# Nanobody substitutions at the RelE interface

The target is the addiction module toxin RelE from Bacteria candidate phyla.

Target sequence: MKEKKFTIRFSNKAYHSFKRILQEWQHRVEEAISSLAQSPFYGKKMWGKFQAKRHLRVWPYRIIYEVKEKENLIYILNIAQRRSIGYKCFF

Starting nanobody, numbered sequentially along the chain: EVQLAESGGGLVEPGGSLRLSCAASGRTLFINDMGWGRQAPGKQRELVATITIGGSTKYVDSVKGRFTISRDNAKNTVYLQMNSLKPEDTAVYYCNANLVIPGGPDVTSWGQGTQVTVSS

All structures and binding outcomes here come from a prediction model, and none is measured.

## CDR1 and CDR2 against the target's helices and strand

Round 1 tries R27F in CDR1, and the variant is predicted to bind far worse. In the parent, the best design so far, Arg27 hydrogen-bonds to target Tyr15 and lies near the like-charged target Lys19. Phenylalanine removes that repulsion but cannot make the hydrogen bond. The model finds no reliable pose, so any new contacts are unknown.

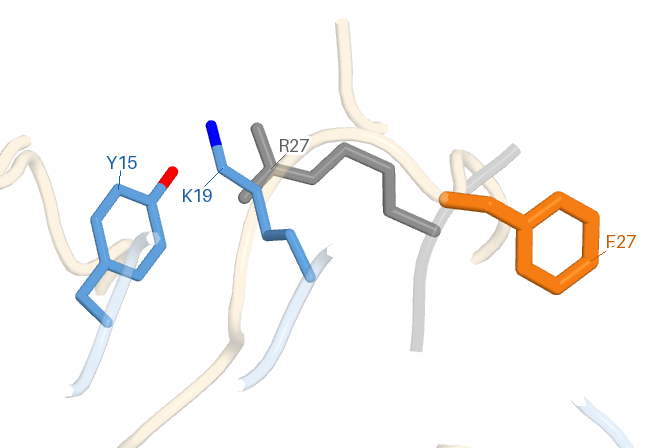
R27F laid onto the parent's pose, with the old side chain gray, the new one orange, and target Tyr15 and Lys19 blue. Throughout, dashed lines are the polar contacts of just the one model drawn; the description keeps to bonds found in a majority of the models.

Round 2, R27F+N32Q+I101V, also has far lower predicted affinity. Besides losing the arginine, it lengthens binder Asn32, which has no stable target contact, and shortens Ile101 in CDR3, which rests against target Asn12 and Tyr15. The added substitutions do not restore a dependable pose.

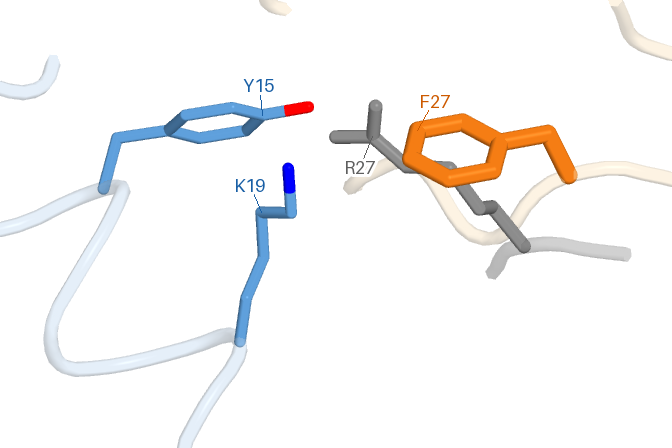
R27F beside target Tyr15 and Lys19.

Round 3 makes I53N in CDR2, which is expected to enhance affinity. Ile53 lies against target Ile8 and Phe10. Asn53 stays against Ile8 and adds a hydrogen bond to its backbone. An exposed strand backbone offers polar groups that an amide can satisfy and a hydrocarbon cannot, which probably explains the gain. This variant becomes the parent.

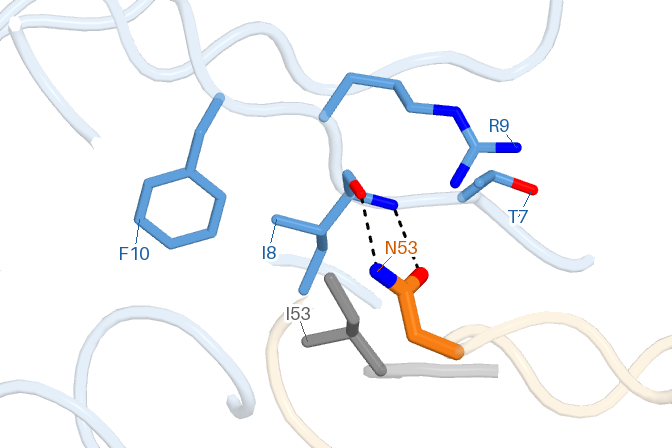
I53N alongside target Thr7, Ile8, Arg9 and Phe10.

## CDR3 and CDR1 along the Asn12 to Lys19 helix of the target

With I101V alone, round 4 gives a design expected to be a weaker binder. Ile101 packs against target Asn12 and Tyr15, whereas valine, one carbon shorter, only grazes Asn12. Isoleucine's extra reach seems useful here, and it stays.

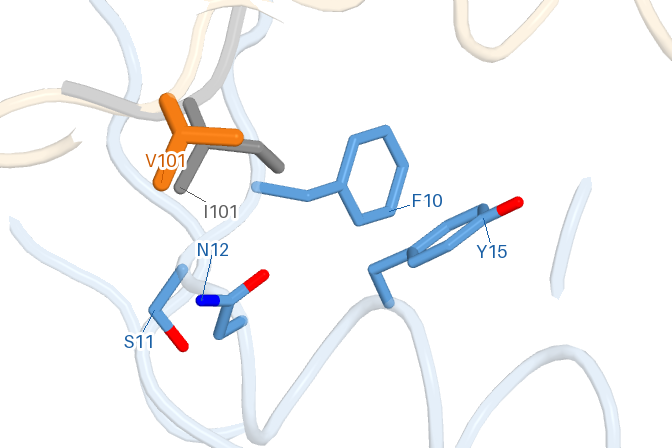
I101V among target Phe10, Ser11, Asn12 and Tyr15.

Round 5 combines R27F+V100I+I101V and is far less likely to bind, by the model. In the Asn53 parent, Arg27 merely brushes target Phe18 and Gln26, while Val100 leans on target Arg9. The variant cannot be placed with confidence. Since this parent already lacks the Arg27 hydrogen bond to target Tyr15, losing that bond cannot explain every setback involving R27F.

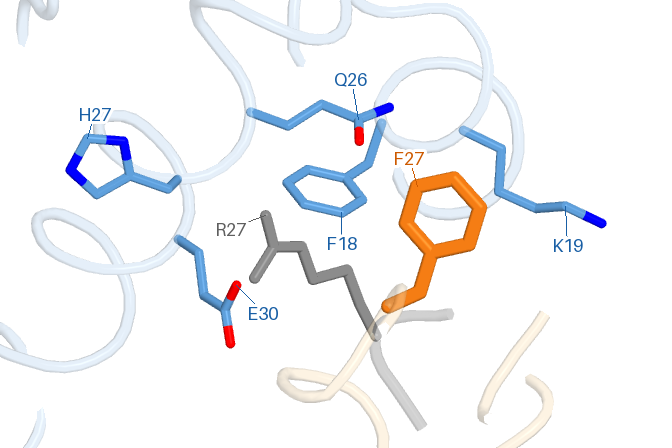
R27F with target Phe18, Lys19, Gln26, His27 and Glu30.

For R27F+N32Q in round 6, predicted affinity is again far lower. Binder Arg27 makes only marginal contact and Asn32 makes none that persists. No trustworthy pose emerges, and the parent's contacts do not account for so large a drop.

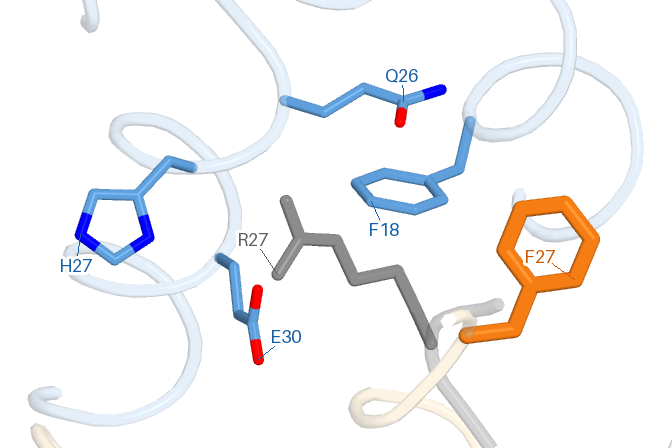
R27F near target Phe18, Gln26, His27 and Glu30.

Round 7, R27F+S56Y+V100I, is predicted to bind far worse. It adds bulk at Ser56 in CDR2, which skims target Lys5, and at Val100, beside target Arg9. The modelled complex is too uncertain to show where the new side chains go, so the Asn53 parent stands.

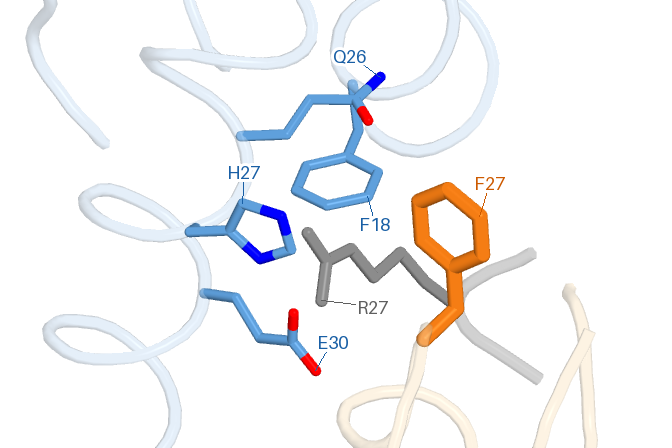
The R27F site, with target Phe18, Gln26, His27 and Glu30 drawn.

Round 8 brings R27F+T28L+V100I, and predicted affinity is higher. Where Arg27 made only glancing contact, Phe27 packs against target Phe18 and Lys19. Thr28 has no lasting contact in this parent, but Leu28 settles against target Tyr15 and Phe18. Ile100 sits more loosely than the valine, just reaching target Arg9 and Phe10.

Other contacts shift too. Binder Ile31 gains target Ile8, binder Pro105 takes over from Leu99 on target Tyr15, and binder Pro102 loses its packing against target Arg9 and Tyr75. Plausibly, Phe27 and Leu28 together cover the helix's aromatic face. T28L is absent from every earlier R27F variant, but it is not tested alone, so the credit belongs to the set. All three substitutions carry forward.

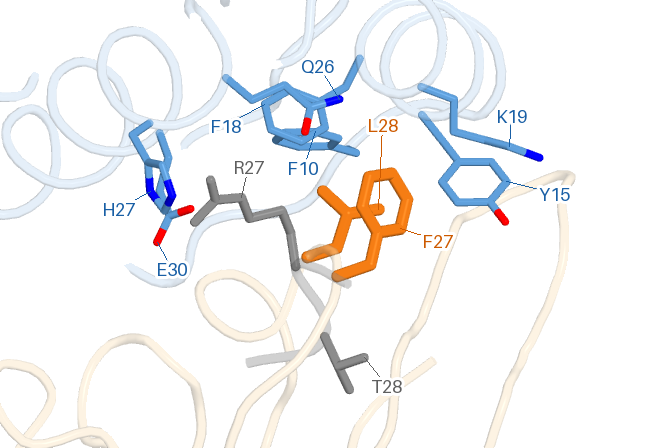
R27F and T28L with target residues including Tyr15, Phe18 and Lys19.

## CDR2 and CDR3 around target Lys5 to Asn12

In round 9, S56Y+I101V is expected to reduce affinity. Ser56 hardly reaches target Lys5, whereas Tyr56 hydrogen-bonds to the Lys5 backbone and to target Asn72, against which it also packs. Val101 this time retains the packing against target Asn12 and Tyr15. These contacts do not explain the loss, and neither substitution is kept.

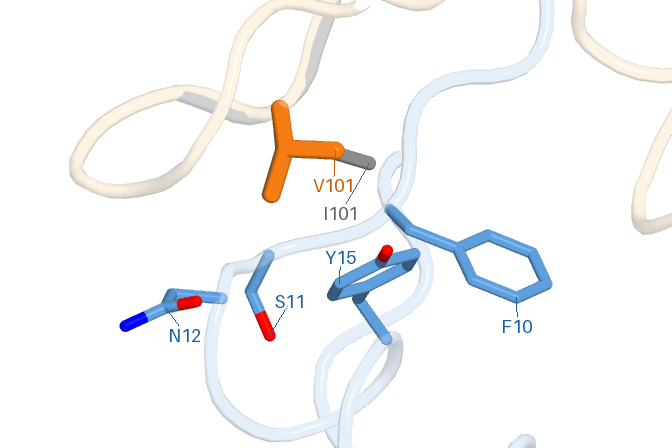
I101V next to target Phe10, Ser11, Asn12 and Tyr15.

Round 10, I100Q+G104N in CDR3, leaves predicted affinity about the same. Gln100 touches target Arg9 and Phe10 as lightly as Ile100 does, and Asn104 turns glycine's faint contact with target Asn12 into a hydrogen bond. Binder Phe30 and Pro102 gain packing on target Phe18 and Ser11, respectively, while binder Ile31 loses target Ile8 and Pro105 loses target Tyr15. The gains and losses may cancel, and the parent is unchanged.

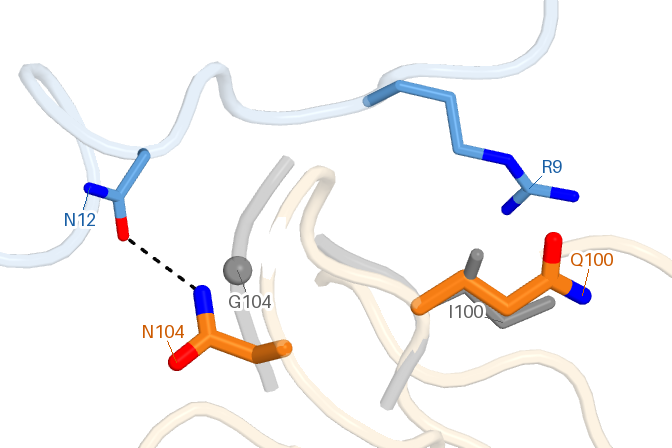
I100Q and G104N with target Arg9 and Asn12.

Round 11 isolates S56Y, and the design is predicted to bind worse. Replacing serine's slight contact, Tyr56 hydrogen-bonds to the target's Lys5 backbone and to its Asn72, and packs against both residues. The cost is not visible in these contacts, a reminder that a busier interface need not be a better one. Ser56 stays.

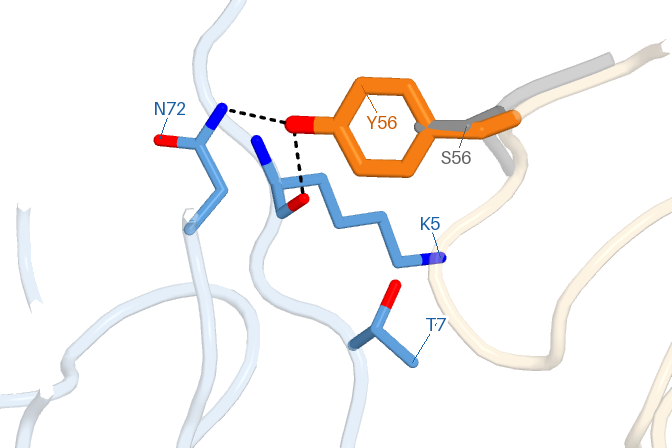
S56Y near target Lys5, Thr7 and Asn72.

After I101P in round 12, the nanobody is expected to be a much weaker binder. Ile101 lies against target Asn12 and Tyr15, but Pro101 holds no consistent contact. Binder Pro105 also loses Tyr15, although Pro102 gains target Phe10 and Ser11. Proline has less reach and restricts the backbone, so it may reshape CDR3 as well as uncover the helix.

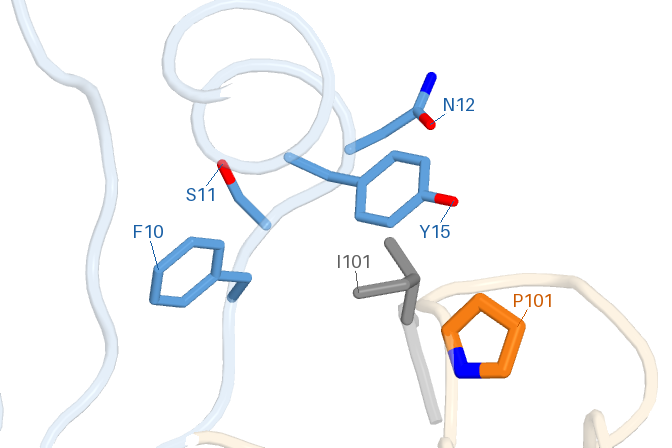
I101P with target Phe10, Ser11, Asn12 and Tyr15.

Round 13 tests T52H+L99I+I101A, which the model makes far less likely to bind. In the parent, Thr52 packs against and hydrogen-bonds to target Thr7, Leu99 grazes target Tyr15, and Ile101 covers target Asn12 and Tyr15. The variant has no reliable placement. A cost from alanine would fit the other replacements of Ile101, but the three effects cannot be separated.

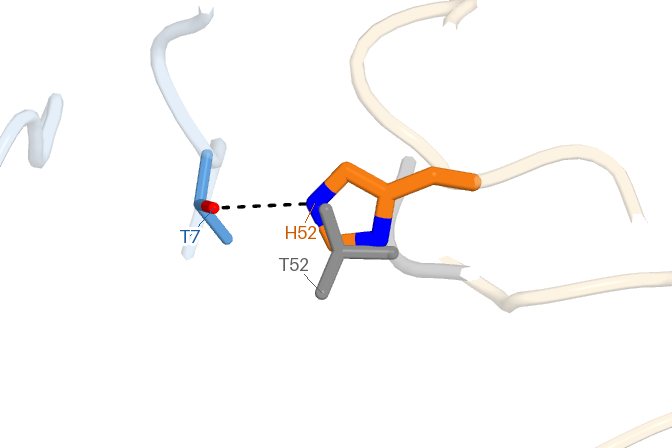
T52H beside target Thr7.

## The target's hydrophobic patch and neighbouring Arg9

Round 14, F27D+D33W+P105Y, is expected to reduce affinity sharply. It puts a charge where Phe27 meets target Phe18 and Lys19, removes the Asp33 salt bridge to target Arg9, and replaces Pro105 on target Tyr15 with a much larger residue. Any of these could be costly, and no credible pose is available to distinguish them.

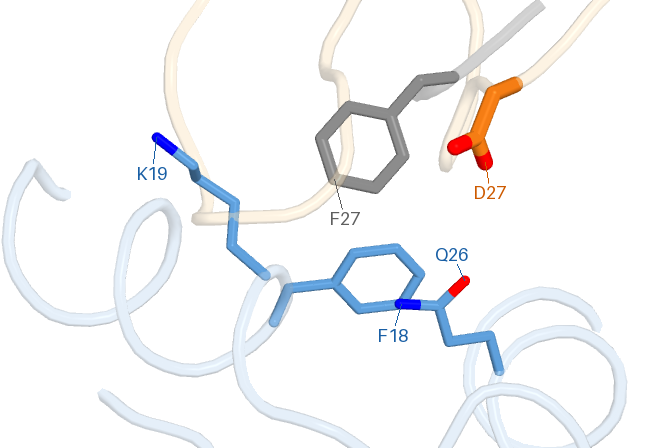
F27D laid onto the parent's pose, with target Phe18, Lys19 and Gln26.

With F27L+I31L+G55L in round 15, predicted affinity is lower. Leu27 gives up the ring's packing and only brushes target Lys19. Leu31 keeps target Phe10 but loses Ile8, and Leu55 touches target Lys5 as faintly as glycine does. Binder Phe30 trades target Ile33 for Phe18. Positions 27 and 31 remain hydrophobic, so the thinner packing suggests that shape matters too.

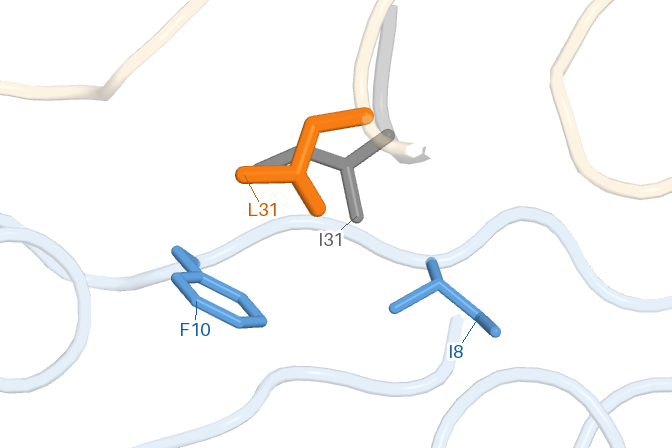
I31L with target Ile8 and Phe10.

Round 16 makes N53Y, and the variant is predicted to bind far worse. Asn53 fits against target Ile8 and hydrogen-bonds to its backbone, while the tyrosine variant yields no convincing pose. The ring is probably too large to sit so near the strand, where the smaller isoleucine is accommodated and asparagine is preferred. The round 8 design remains the parent.

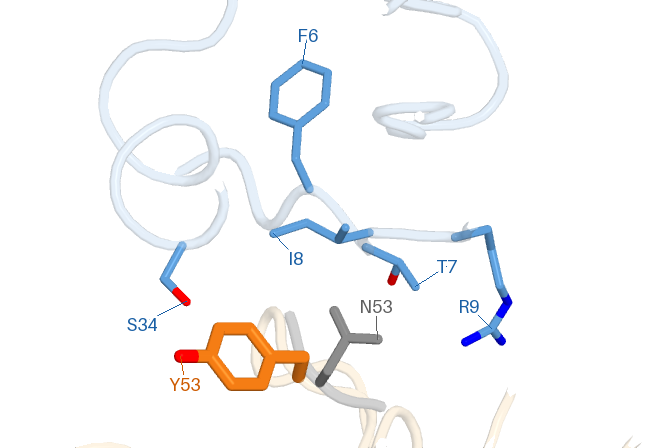
N53Y laid onto the parent's pose, with target Phe6, Thr7, Ile8, Arg9 and Ser34.

Round 17 pairs T52R+P102V, giving a design expected to be a stronger binder. Arg52 still packs against target Thr7, but loses threonine's hydrogen bond and brings a positive charge near target Arg9. Pro102 only skims the target, whereas Val102 forms backbone-to-backbone hydrogen bonds with target Phe10 and Asn12 and packs against target Tyr75. Valine supplies the backbone NH that proline lacks and favors an extended conformation. That is a plausible source of the gain, though neither substitution is tested alone. Both are kept.

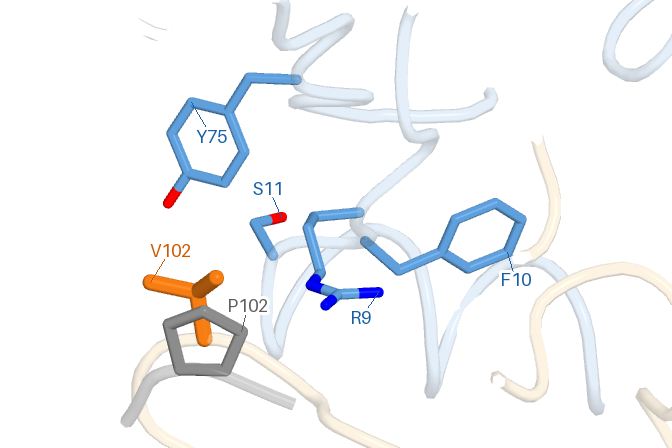
P102V alongside target Arg9, Phe10, Ser11 and Tyr75.

## The whole interface

The best design is the round 17 variant, carrying R27F+T28L+T52R+I53N+V100I+P102V. It is predicted to bind far better than the starting nanobody, and its interface is modelled with confidence.

Final sequence: EVQLAESGGGLVEPGGSLRLSCAASGFLLFINDMGWGRQAPGKQRELVATIRNGGSTKYVDSVKGRFTISRDNAKNTVYLQMNSLKPEDTAVYYCNANLIIVGGPDVTSWGQGTQVTVSS

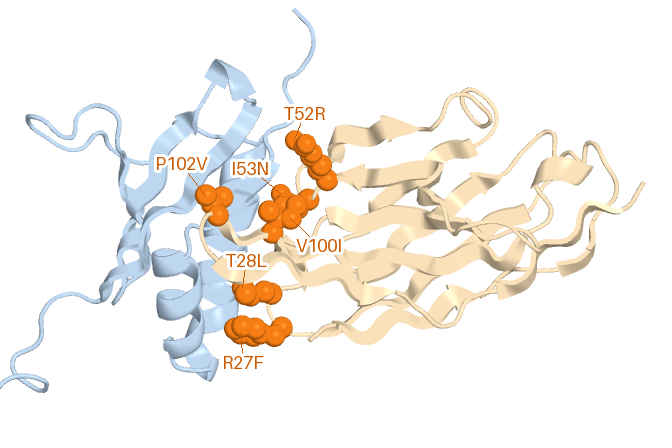
The final complex, with the target pale blue, the binder pale orange and the side chains that differ from the start as orange spheres.

The predictions favor a binder that covers RelE's hydrophobic patch and hydrogen-bonds to the adjacent backbone. In CDR1, Phe27 and Leu28 together cover target Tyr15, Phe18 and Lys19, while Phe30 and Ile31 gather around target Phe10. In CDR3, isoleucine is the preferred residue tried at position 101, against target Asn12 and Tyr15, with Pro105 also on Tyr15.

Along the strand, the favored design has a small amide, Asn53, at the backbone of target Ile8, an acidic Asp33 opposite target Arg9, and Val102 pairing with the target backbone. Of these, only Asn53 is supported by single substitutions. Arg52 and Ile100 arrive in combinations, so their own value is uncertain.

The predictions disfavor tyrosine at binder positions 53 and 56, a shorter residue or proline at 101, and every tested design with Phe27 but without Leu28. Extra hydrogen bonds at the rim, as from binder Tyr56 or Asn104, are not enough to raise predicted affinity.